The surface covered by this nanobody was a mostly helical patch of a VRR-NUC domain-containing protein from Nesterenkonia. It centred on one helix bearing both acidic and hydrophobic side chains, flanked by residues from near the end of the chain. All structures here were predicted, and every verdict on binding came from computing the quality of those interfaces, with nothing measured.

Target sequence: MRRQHTKRMSEAELQSAVVDMLTLYGWKWHHETDSRKSKRGFPDFIAAHTSGRLMLIELKGYNSRGRLGKVTVEQQQWLDVWRQVGAWIDGHQISSHAWKPENLHSGAILRALDIRKR

Starting nanobody: QVQLQESGGGLVQAGGSLRLSCAASRSISIPAMYNWYRQPPGMQRELVATIFSSGSTLYADSVKGRFTISRDRARNTVYLQMNSLKPEDTGVYYCNAAYRDYYTGEVLEYWGQGTQVTVSS

The predicted pose of the binder on its target:
């Protein structure tokens, strides 16, 4: 039987690529590493850039069984609040994202983090 | 200044393989990413593959499962292994590296001059 599956990107692998891009493009960022001390569902990353941009970022990757992590109700509530706040601010300087490996592969993450291009 | 030099291009029949190399002129800080781009005849340059300093990789949909990007830190060289080549893979392949300048904070990109890959049917 021919194997159809390629190795799918874990959340940790996605995180490493995102951290490399945040660092490359000059973002100041914080990664929440202890969820027990955080409000339930708070995003994995908060990132700011002196160009006036702020991002709240949730990452999801595939587990060893090939299942993609899901955004929880609490996580979605946090992302939605920040998205609504950003909609009030002219120019959409605040944004929130739930990124998965497909967003890396499509180039969407790179385009969002490359502040040299608007 | 870092200079990038591609090699390993050439003429190959469909279904064949090639391995491209991209050698950096000197050992410097690990770039945030190395990229391979290609420019098909009469078309715009397109991203083919990326390797991040973390070791994570990404690939264009058109090459997934056929192409593999890798690096040899000791030789300051990045590779693109291209298997099961198709005529639509024909183009000039460019190596690209991206760094953050330590002093200015600017993103610096370095490009090779390109190597021709031609896949005949």
């Amino acid at each position: 039987m021919r194997r159809q599956h390629t190795k799918r990107m874990s959340e940790a692998e996605l995180q490493s690529a995102v951290v490399d891009m945040l660092t490359l493009y000059g973002w100041k960022w914080h990664h929440e590493t202890d969820s027990r001390k955080s409000k339930r569902g708070f995003p994995d990353f908060i990132a700011a850039h002196t160009s006036g941009r702020l991002m709240l970022i949730e990452l999801k990757g595939y587990n060893s069984r090939g299942r993609l992590g899901k955004v929880t109700v609490e996580q979605q509530q946090w992302l939605d609040v920040w998205r609504q706040v950003g909609a009030w601010i002219d120019g959409h300087q605040i944004s929130s994202h739930a990124w998965k490996p497909e967003n890396l592969h499509s180039g969407a993450i790179l385009r969002a983090l490359d502040i040299r291009k608007r | 200044q870092v200079q990038l030099q591609e090699s390993g291009g050439g003429l190959v029949q469909a279904g064949g393989s090639l391995r491209l190399s991209c050698a950096a002129s000197r050992s410097i800080s690990i770039p945030a990413m190395y990229n391979w781009y290609r420019q098909p005849p009469g078309m715009q340059r397109e991203l083919v593959a990326t390797i991040f300093s973390s070791g994570s990789t990404l690939y264009a949909d058109s090459v997934k499962g056929r192409f593999t990007i890798s690096r040899d830190r000791a030789r300051n060289t990045v590779y693109l292994q291209m298997n099961s080549l198709k005529p639509e893979d024909t183009g000039v392949y460019y190596c690209n590296a991206a760094y953050r300048d330590y002093y200015t904070g600017e993103v610096l990109e370095y490009w090779g001059q390109g190597t021709q890959v031609t896949v005949s049917s």

Numbering runs sequentially along each chain, not by an antibody scheme. At the start, the binder's CDR2 lay against target Glu13, Ser16, Ala17, Asp20, Met21 and Leu104. CDR1 and CDR3 met at target Leu24, and CDR3 also reached Tyr25 and Arg116. Each round was built on and compared with the reference, meaning the best design up to then.

## Round 1: positions 59 and 98

The binder received asparagine in place of Tyr59 (CDR2) and glycine in place of Ala98 (CDR3). The tyrosine had only grazed target His105, and the alanine target Leu24. The pair ranked lower and was dropped. No reliable binding arrangement emerged. Glycine may have loosened CDR3, but the two effects could not be separated.

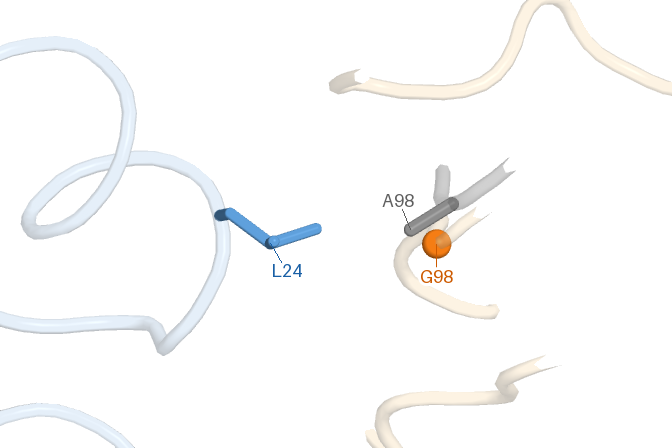
Glycine in place of binder Ala98 near target Leu24, with the old side chain gray, the new one orange and target residues blue. Here and below, any dashes link polar atoms that lie close in one sampled model; the discussion ignores those that don't recur across predictions.

## Round 2: position 98

Next came leucine in place of binder Ala98, whose methyl group just reached target Leu24. Predicted affinity rose, and this became the reference. Leu98 packed against Leu24, while binder Ser53 gained a backbone hydrogen bond to target Asp20. The longer side chain probably closed a gap and buried more hydrophobic surface.

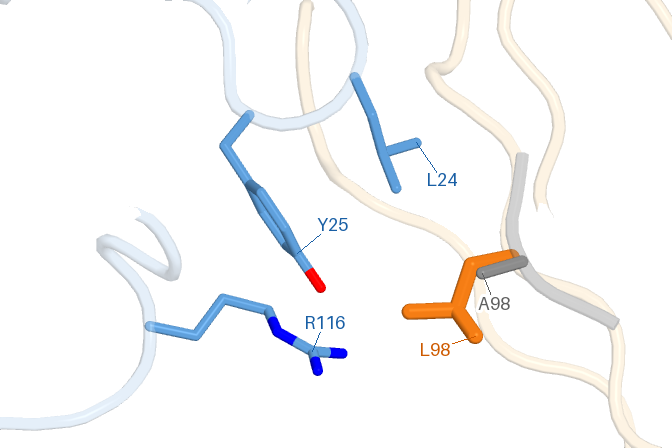
Leucine in place of binder Ala98, with target Leu24, Tyr25 and Arg116.

## Round 3: positions 54 and 98

This round put phenylalanine in place of both Ser54 and Leu98 on the binder. The CDR2 serine had rested on target Ser16 and hydrogen-bonded to Asp20 through backbone and side chain, while the leucine had lain against Leu24. The variant was inferior by the score.

Phe54 kept the backbone bond and leaned on Asp20, but the Ser16 contact vanished, as did the side-chain bonds from binder positions 53 and 54. Phe98 touched target Leu24 and Arg116. An aromatic ring is a poor partner for a carboxylate, though either replacement could have been responsible.

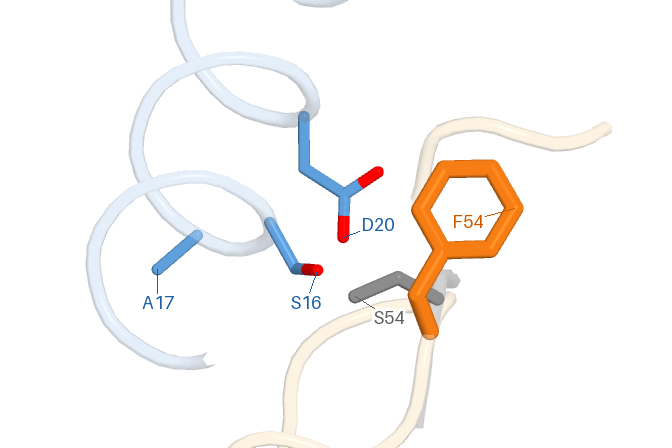
Phenylalanine in place of binder Ser54, with target Ser16, Ala17 and Asp20.

## Round 4: position 31

In CDR1, the binder was given leucine in place of Pro31, which had no consistent contact with the target. The predicted effect was negative. Leu31 only brushed target Thr23, and binder Val107 came away from target Leu24. Proline restricts the backbone, so it may have been holding the loop in a useful shape.

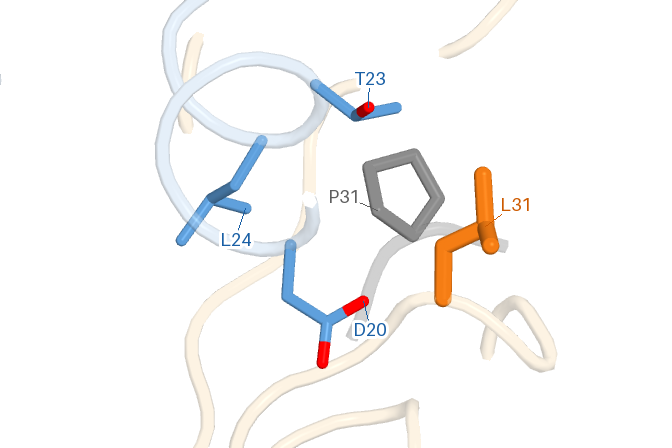
Leucine in place of binder Pro31, with target Asp20, Thr23 and Leu24.

## Round 5: position 54

The sole replacement was valine in place of binder Ser54, the neighbour of target Ser16 and hydrogen-bond partner of Asp20. Predicted affinity fell sharply, and the model could not place the binder with confidence. Valine has no side-chain donor to offer the aspartate, and its branching close to the backbone may also have strained the CDR2 turn.

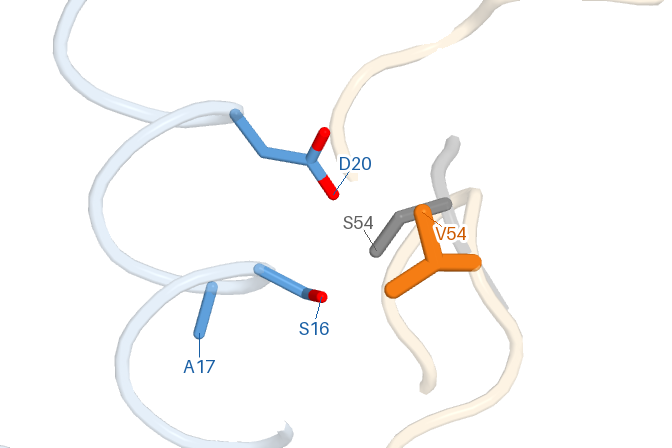
Valine in place of binder Ser54, with target Ser16, Ala17 and Asp20.

## Round 6: positions 33 and 59

Valine in place of binder Met33 (CDR1) came with threonine in place of Tyr59. The methionine had lightly touched target Leu24, Tyr25 and Leu110, whereas the tyrosine had no stable contact in this reference. The design ranked far lower.

Val33 retained only a faint contact with Leu24, and Thr59 skimmed target His105. Such small shifts did not explain so large a drop. Either original residue might have supported the binder's own structure.

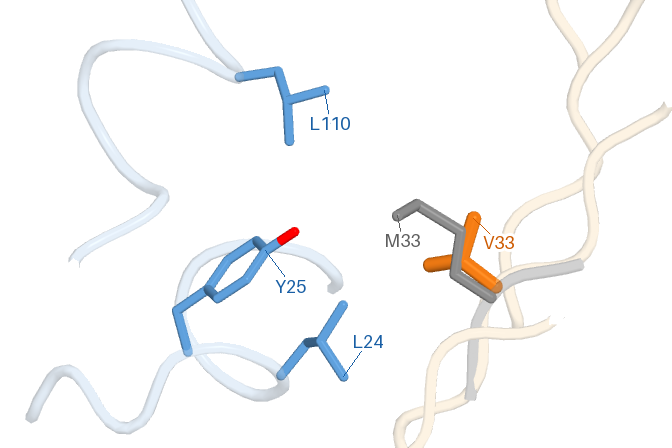
Valine in place of binder Met33, with target Leu24, Tyr25 and Leu110.

## Round 7: positions 56 and 109

The binder took alanine in place of Ser56 (CDR2) and leucine in place of Glu109 (CDR3). The serine had hydrogen-bonded to the backbone of target Glu13, and the glutamate had formed a salt bridge with target Arg116. The predicted effect was strongly negative, with no dependable model of the complex. Neither new side chain could supply the old polar interaction, but which loss mattered more remained open.

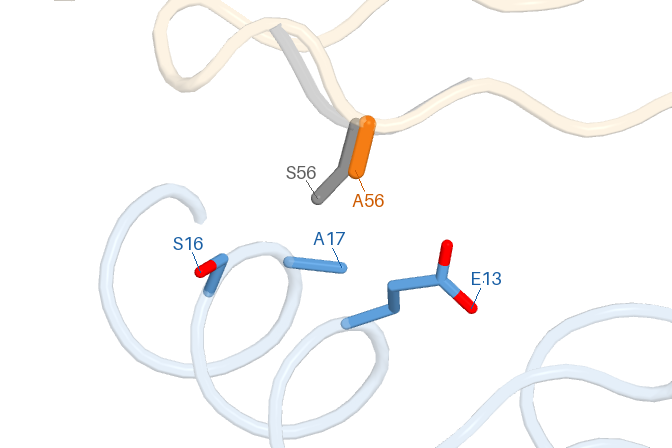
Alanine in place of binder Ser56, with target Glu13, Ser16 and Ala17.

## Round 8: positions 53 and 98

Here the binder had arginine in place of Ser53, a CDR2 residue hydrogen-bonded to target Asp20, and isoleucine in place of Leu98, which sat against target Leu24. By the score, the result was greatly inferior. Its position on the target was uncertain. Arginine may have been too bulky for the serine's spot, or isoleucine's earlier branch may have fitted badly.

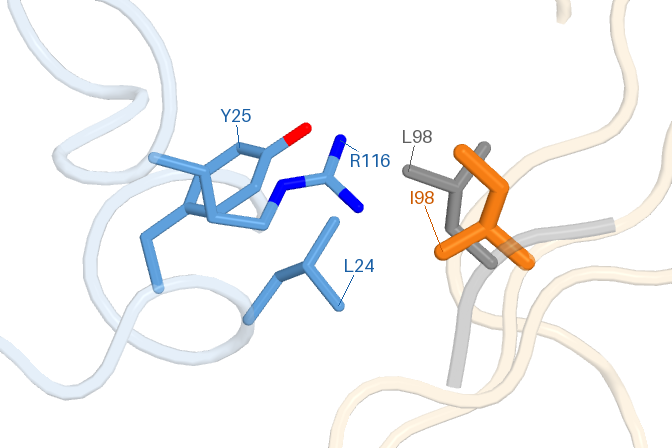
Isoleucine in place of binder Leu98, with target Leu24, Tyr25 and Arg116.

## Round 9: position 52

Tyrosine in place of binder Phe52 added a hydroxyl to the CDR2 ring lying across target Ala17, Asp20 and Met21. It ranked lower. Tyr52 touched the same residues, so the contacts gave no explanation. One possibility was that the hydroxyl gave up its water without finding a partner on this largely nonpolar patch.

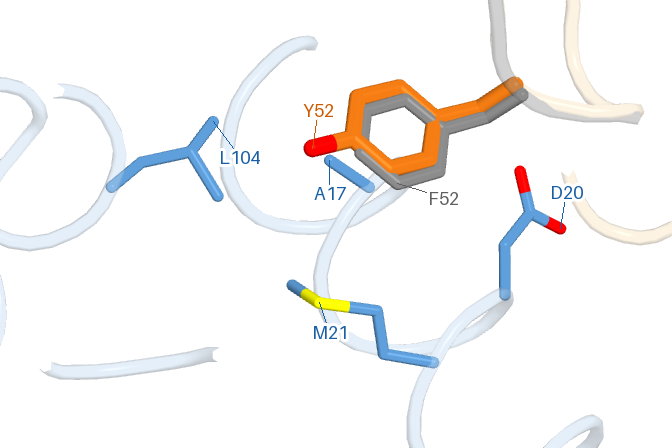
Tyrosine in place of binder Phe52, with target Ala17, Asp20, Met21 and Leu104.

## Round 10: position 31

This time the binder carried tyrosine in place of Pro31, a residue with no lasting hold on the target. Predicted affinity fell. Tyr31 found no steady partner either, and losses appeared elsewhere: the backbone bond from binder Ser53 to target Asp20, the bond from Ser56 to target Glu13, and the packing of Val107 on target Leu24. Together with round 4, this suggested that the proline helped position the other loops.

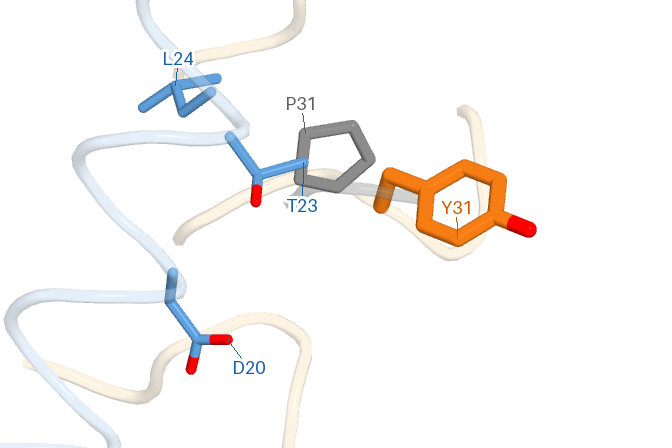
Tyrosine in place of binder Pro31, with target Asp20, Thr23 and Leu24.

## Round 11: position 54

The replacement was arginine in place of binder Ser54, which still touched target Ser16 and hydrogen-bonded to Asp20. This design was superior by the score and took over as the reference.

Arg54 preserved the backbone bond to Asp20 and packed along target Ser16, Val19 and Asp20, although binder Ser53 lost its side-chain bond to the aspartate. Unlike valine or phenylalanine, arginine combines a flexible stem with a positive tip, which plausibly let it cover more of the helix while complementing its negative charge.

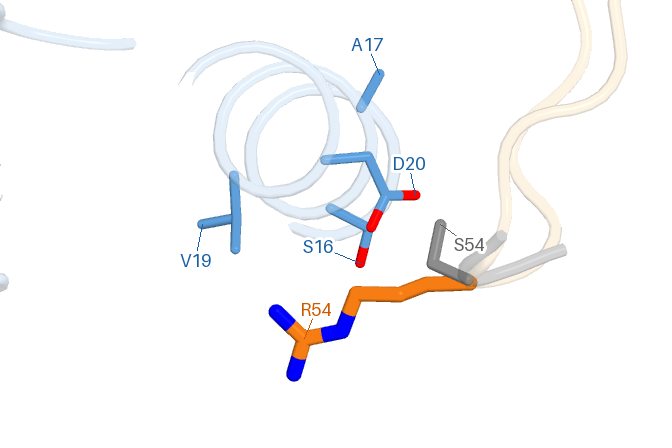
Arginine in place of binder Ser54, with target Ser16, Ala17, Val19 and Asp20.

## Round 12: position 100

In CDR3, the binder received isoleucine in place of Arg100, which had packed against target Leu24 and hydrogen-bonded to its backbone. The variant ranked far lower, and no convincing complex was predicted. The lost bond was one candidate cause, but a branched, nonpolar side chain might simply have suited this loop position poorly.

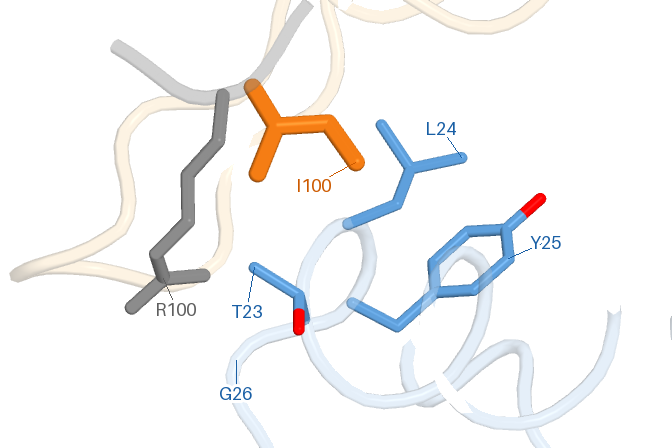
Isoleucine in place of binder Arg100, with target Thr23, Leu24, Tyr25 and Gly26.

## Round 13: positions 56 and 59

Asparagine in place of binder Ser56 was paired with proline in place of Tyr59. The serine had bonded to the backbone of target Glu13 and touched Ala17, while the tyrosine in this reference made a backbone hydrogen bond to target His105. Predicted affinity fell steeply.

Asn56 kept the Glu13 bond and packed there instead of on Ala17, and binder Ser53 regained its side-chain bond to target Asp20. Pro59 had no steady contact. Proline lacks a backbone NH and can distort a strand, making it the likelier cause, though it was not tested alone.

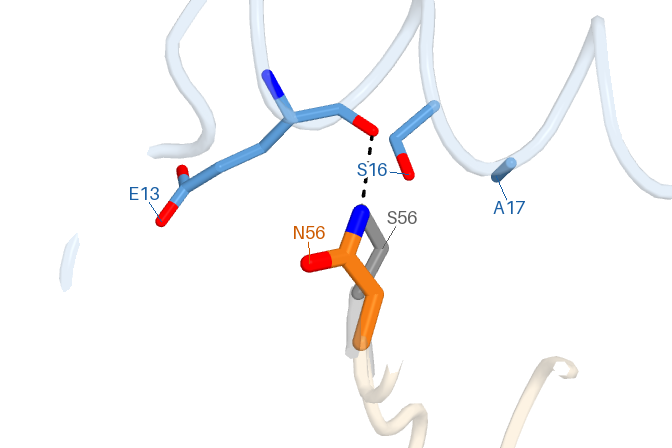
Asparagine in place of binder Ser56, with target Glu13, Ser16 and Ala17.

## Round 14: positions 56 and 57

Two CDR2 neighbours changed together, with threonine in place of Ser56 and arginine in place of Thr57. Binder Ser56 had bonded to the target's Glu13 backbone and touched Ala17, and Thr57 had grazed target Met9. The predicted effect was positive, so both were carried into a new reference.

Thr56 held the bond and packed against Met9, Glu13 and Ala17, whereas Arg57 still only grazed Met9. Keeping a hydroxyl while adding a methyl group may have improved the fit. Arginine's charge could also have helped near this acidic helix, so neither earned sole credit.

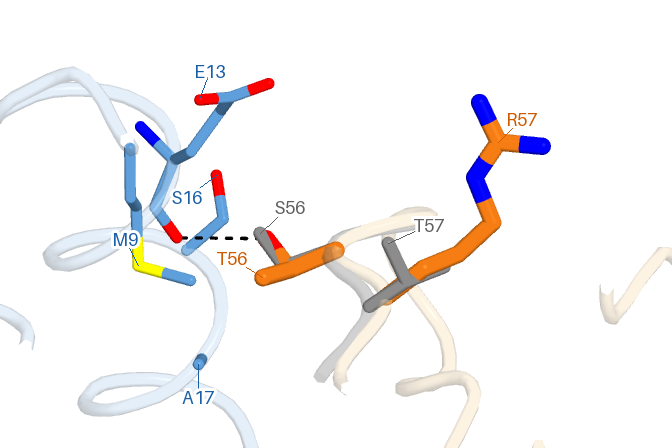
Threonine in place of binder Ser56 and arginine in place of Thr57, with target Met9, Glu13, Ser16 and Ala17.

## Round 15: positions 52 and 107

The binder was given serine in place of Phe52 and phenylalanine in place of Val107 (CDR3). Phe52 had covered target Ala17, Asp20, Met21 and Leu104, and Val107 had nestled against Leu24, Tyr25 and Arg116. The combination was far inferior by the score and yielded no trustworthy placement. It may have left a cavity at one site, crowded the other, or both.

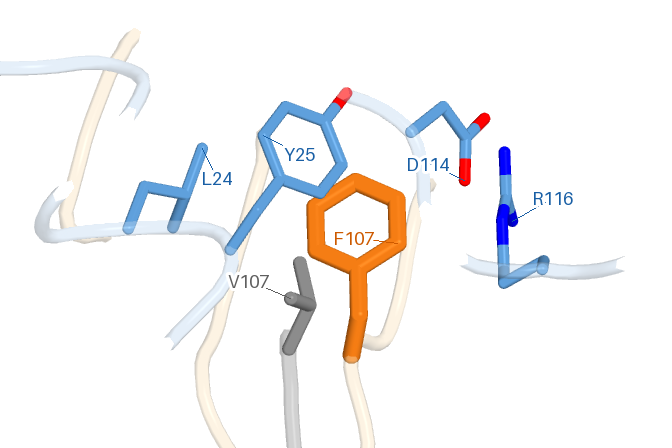
Phenylalanine in place of binder Val107, with target Leu24, Tyr25, Asp114 and Arg116.

## Round 16: position 58

Valine in place of binder Leu58 shortened the CDR2 side chain resting on target Leu104 and His105. Predicted affinity was essentially unchanged, and the reference kept leucine. Val58 reached the same residues, suggesting that a smaller hydrophobic group sufficed. The salt bridge between binder Glu109 and target Arg116, absent from the reference, reappeared without a net gain.

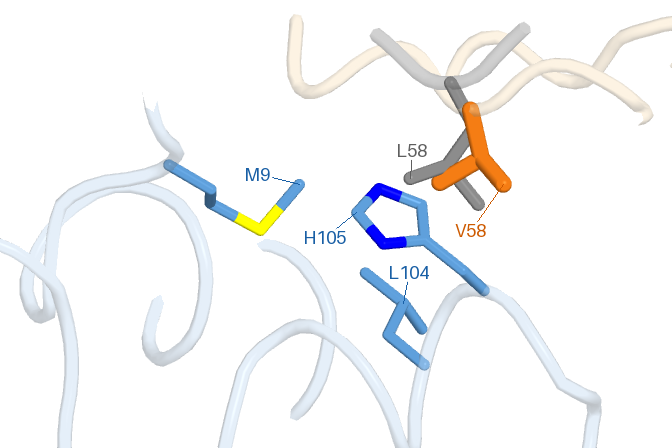
Valine in place of binder Leu58, with target Met9, Leu104 and His105.

## Round 17: position 100

This round tried serine in place of binder Arg100, which lay against target Leu24 and bonded to its backbone. The two designs ranked about level, so arginine stayed. Ser100 still packed on Leu24 but made no hydrogen bond to it. Both the bond and the charge therefore looked dispensable, and isoleucine's result in round 12 more likely reflected its shape or hydrophobicity.

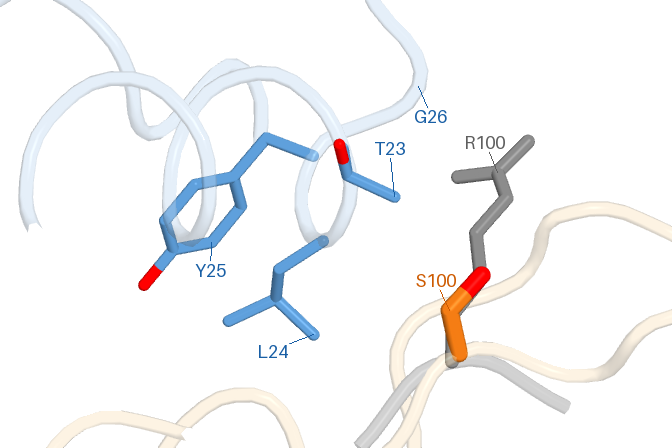
Serine in place of binder Arg100, with target Thr23, Leu24, Tyr25 and Gly26.

## Round 18: position 52

The binder took asparagine in place of Phe52, the ring spanning target Ala17, Asp20, Met21 and Leu104. It ranked far lower, and the prediction did not settle on a credible complex. A small polar amide probably could not cover this hydrophobic patch, in keeping with the tyrosine and serine variants.

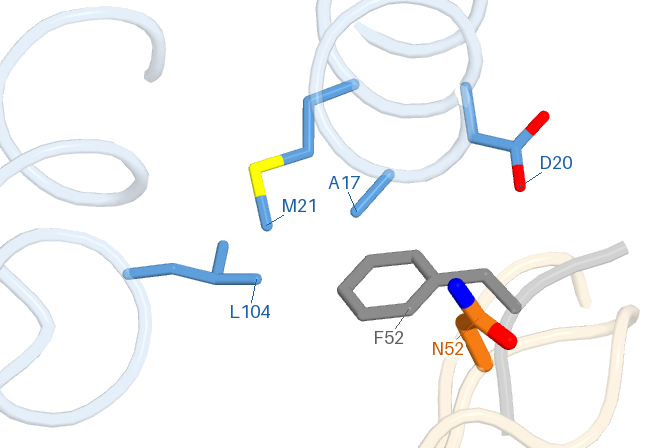
Asparagine in place of binder Phe52, with target Ala17, Asp20, Met21 and Leu104.

## The resulting design

The best design was the reference from round 14, which carried Arg54, Thr56, Arg57 and Leu98. It ranked far higher than the start, although its predicted interface was only moderately confident. In this model, binder Arg54 also formed a salt bridge with target Asp20.

Final nanobody: QVQLQESGGGLVQAGGSLRLSCAASRSISIPAMYNWYRQPPGMQRELVATIFSRGTRLYADSVKGRFTISRDRARNTVYLQMNSLKPEDTGVYYCNALYRDYYTGEVLEYWGQGTQVTVSS

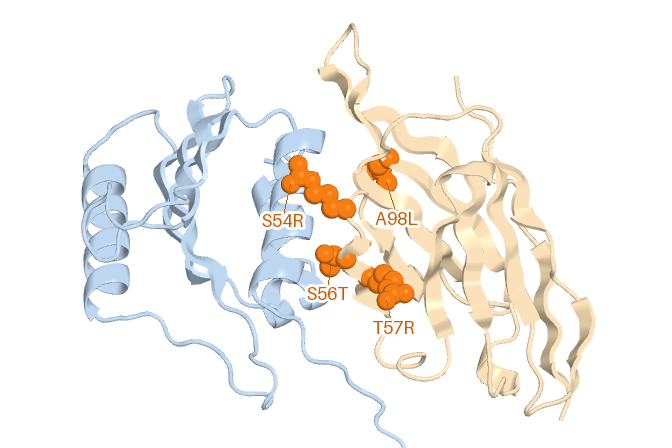
The whole final complex, with the target pale blue, the binder pale orange and side chains that differ from the start as orange spheres.

## What the target wanted

The predictions favored a binder whose CDR2 matched the mixed chemistry of the helix. That meant phenylalanine at 52 over target Ala17, Met21 and Leu104, with Ser53 and a long, positive Arg54 beside target Asp20. Threonine at 56, tested together with Arg57, combined packing with a bond to the target's Glu13 backbone. Either leucine or valine served at 58 against target Leu104 and His105.

Around target Leu24, they favored hydrophobic packing, with leucine at binder position 98 alongside Ala32 and Val107. Position 100 accepted arginine or serine.

The replacements to avoid were more polar side chains at 52, valine at 54, isoleucine at 100, and leucine or tyrosine in place of Pro31. Changes to binder Met33, Ser53, Tyr59, Val107 and Glu109 ranked lower only as parts of pairs, so the case for keeping those residues was less certain.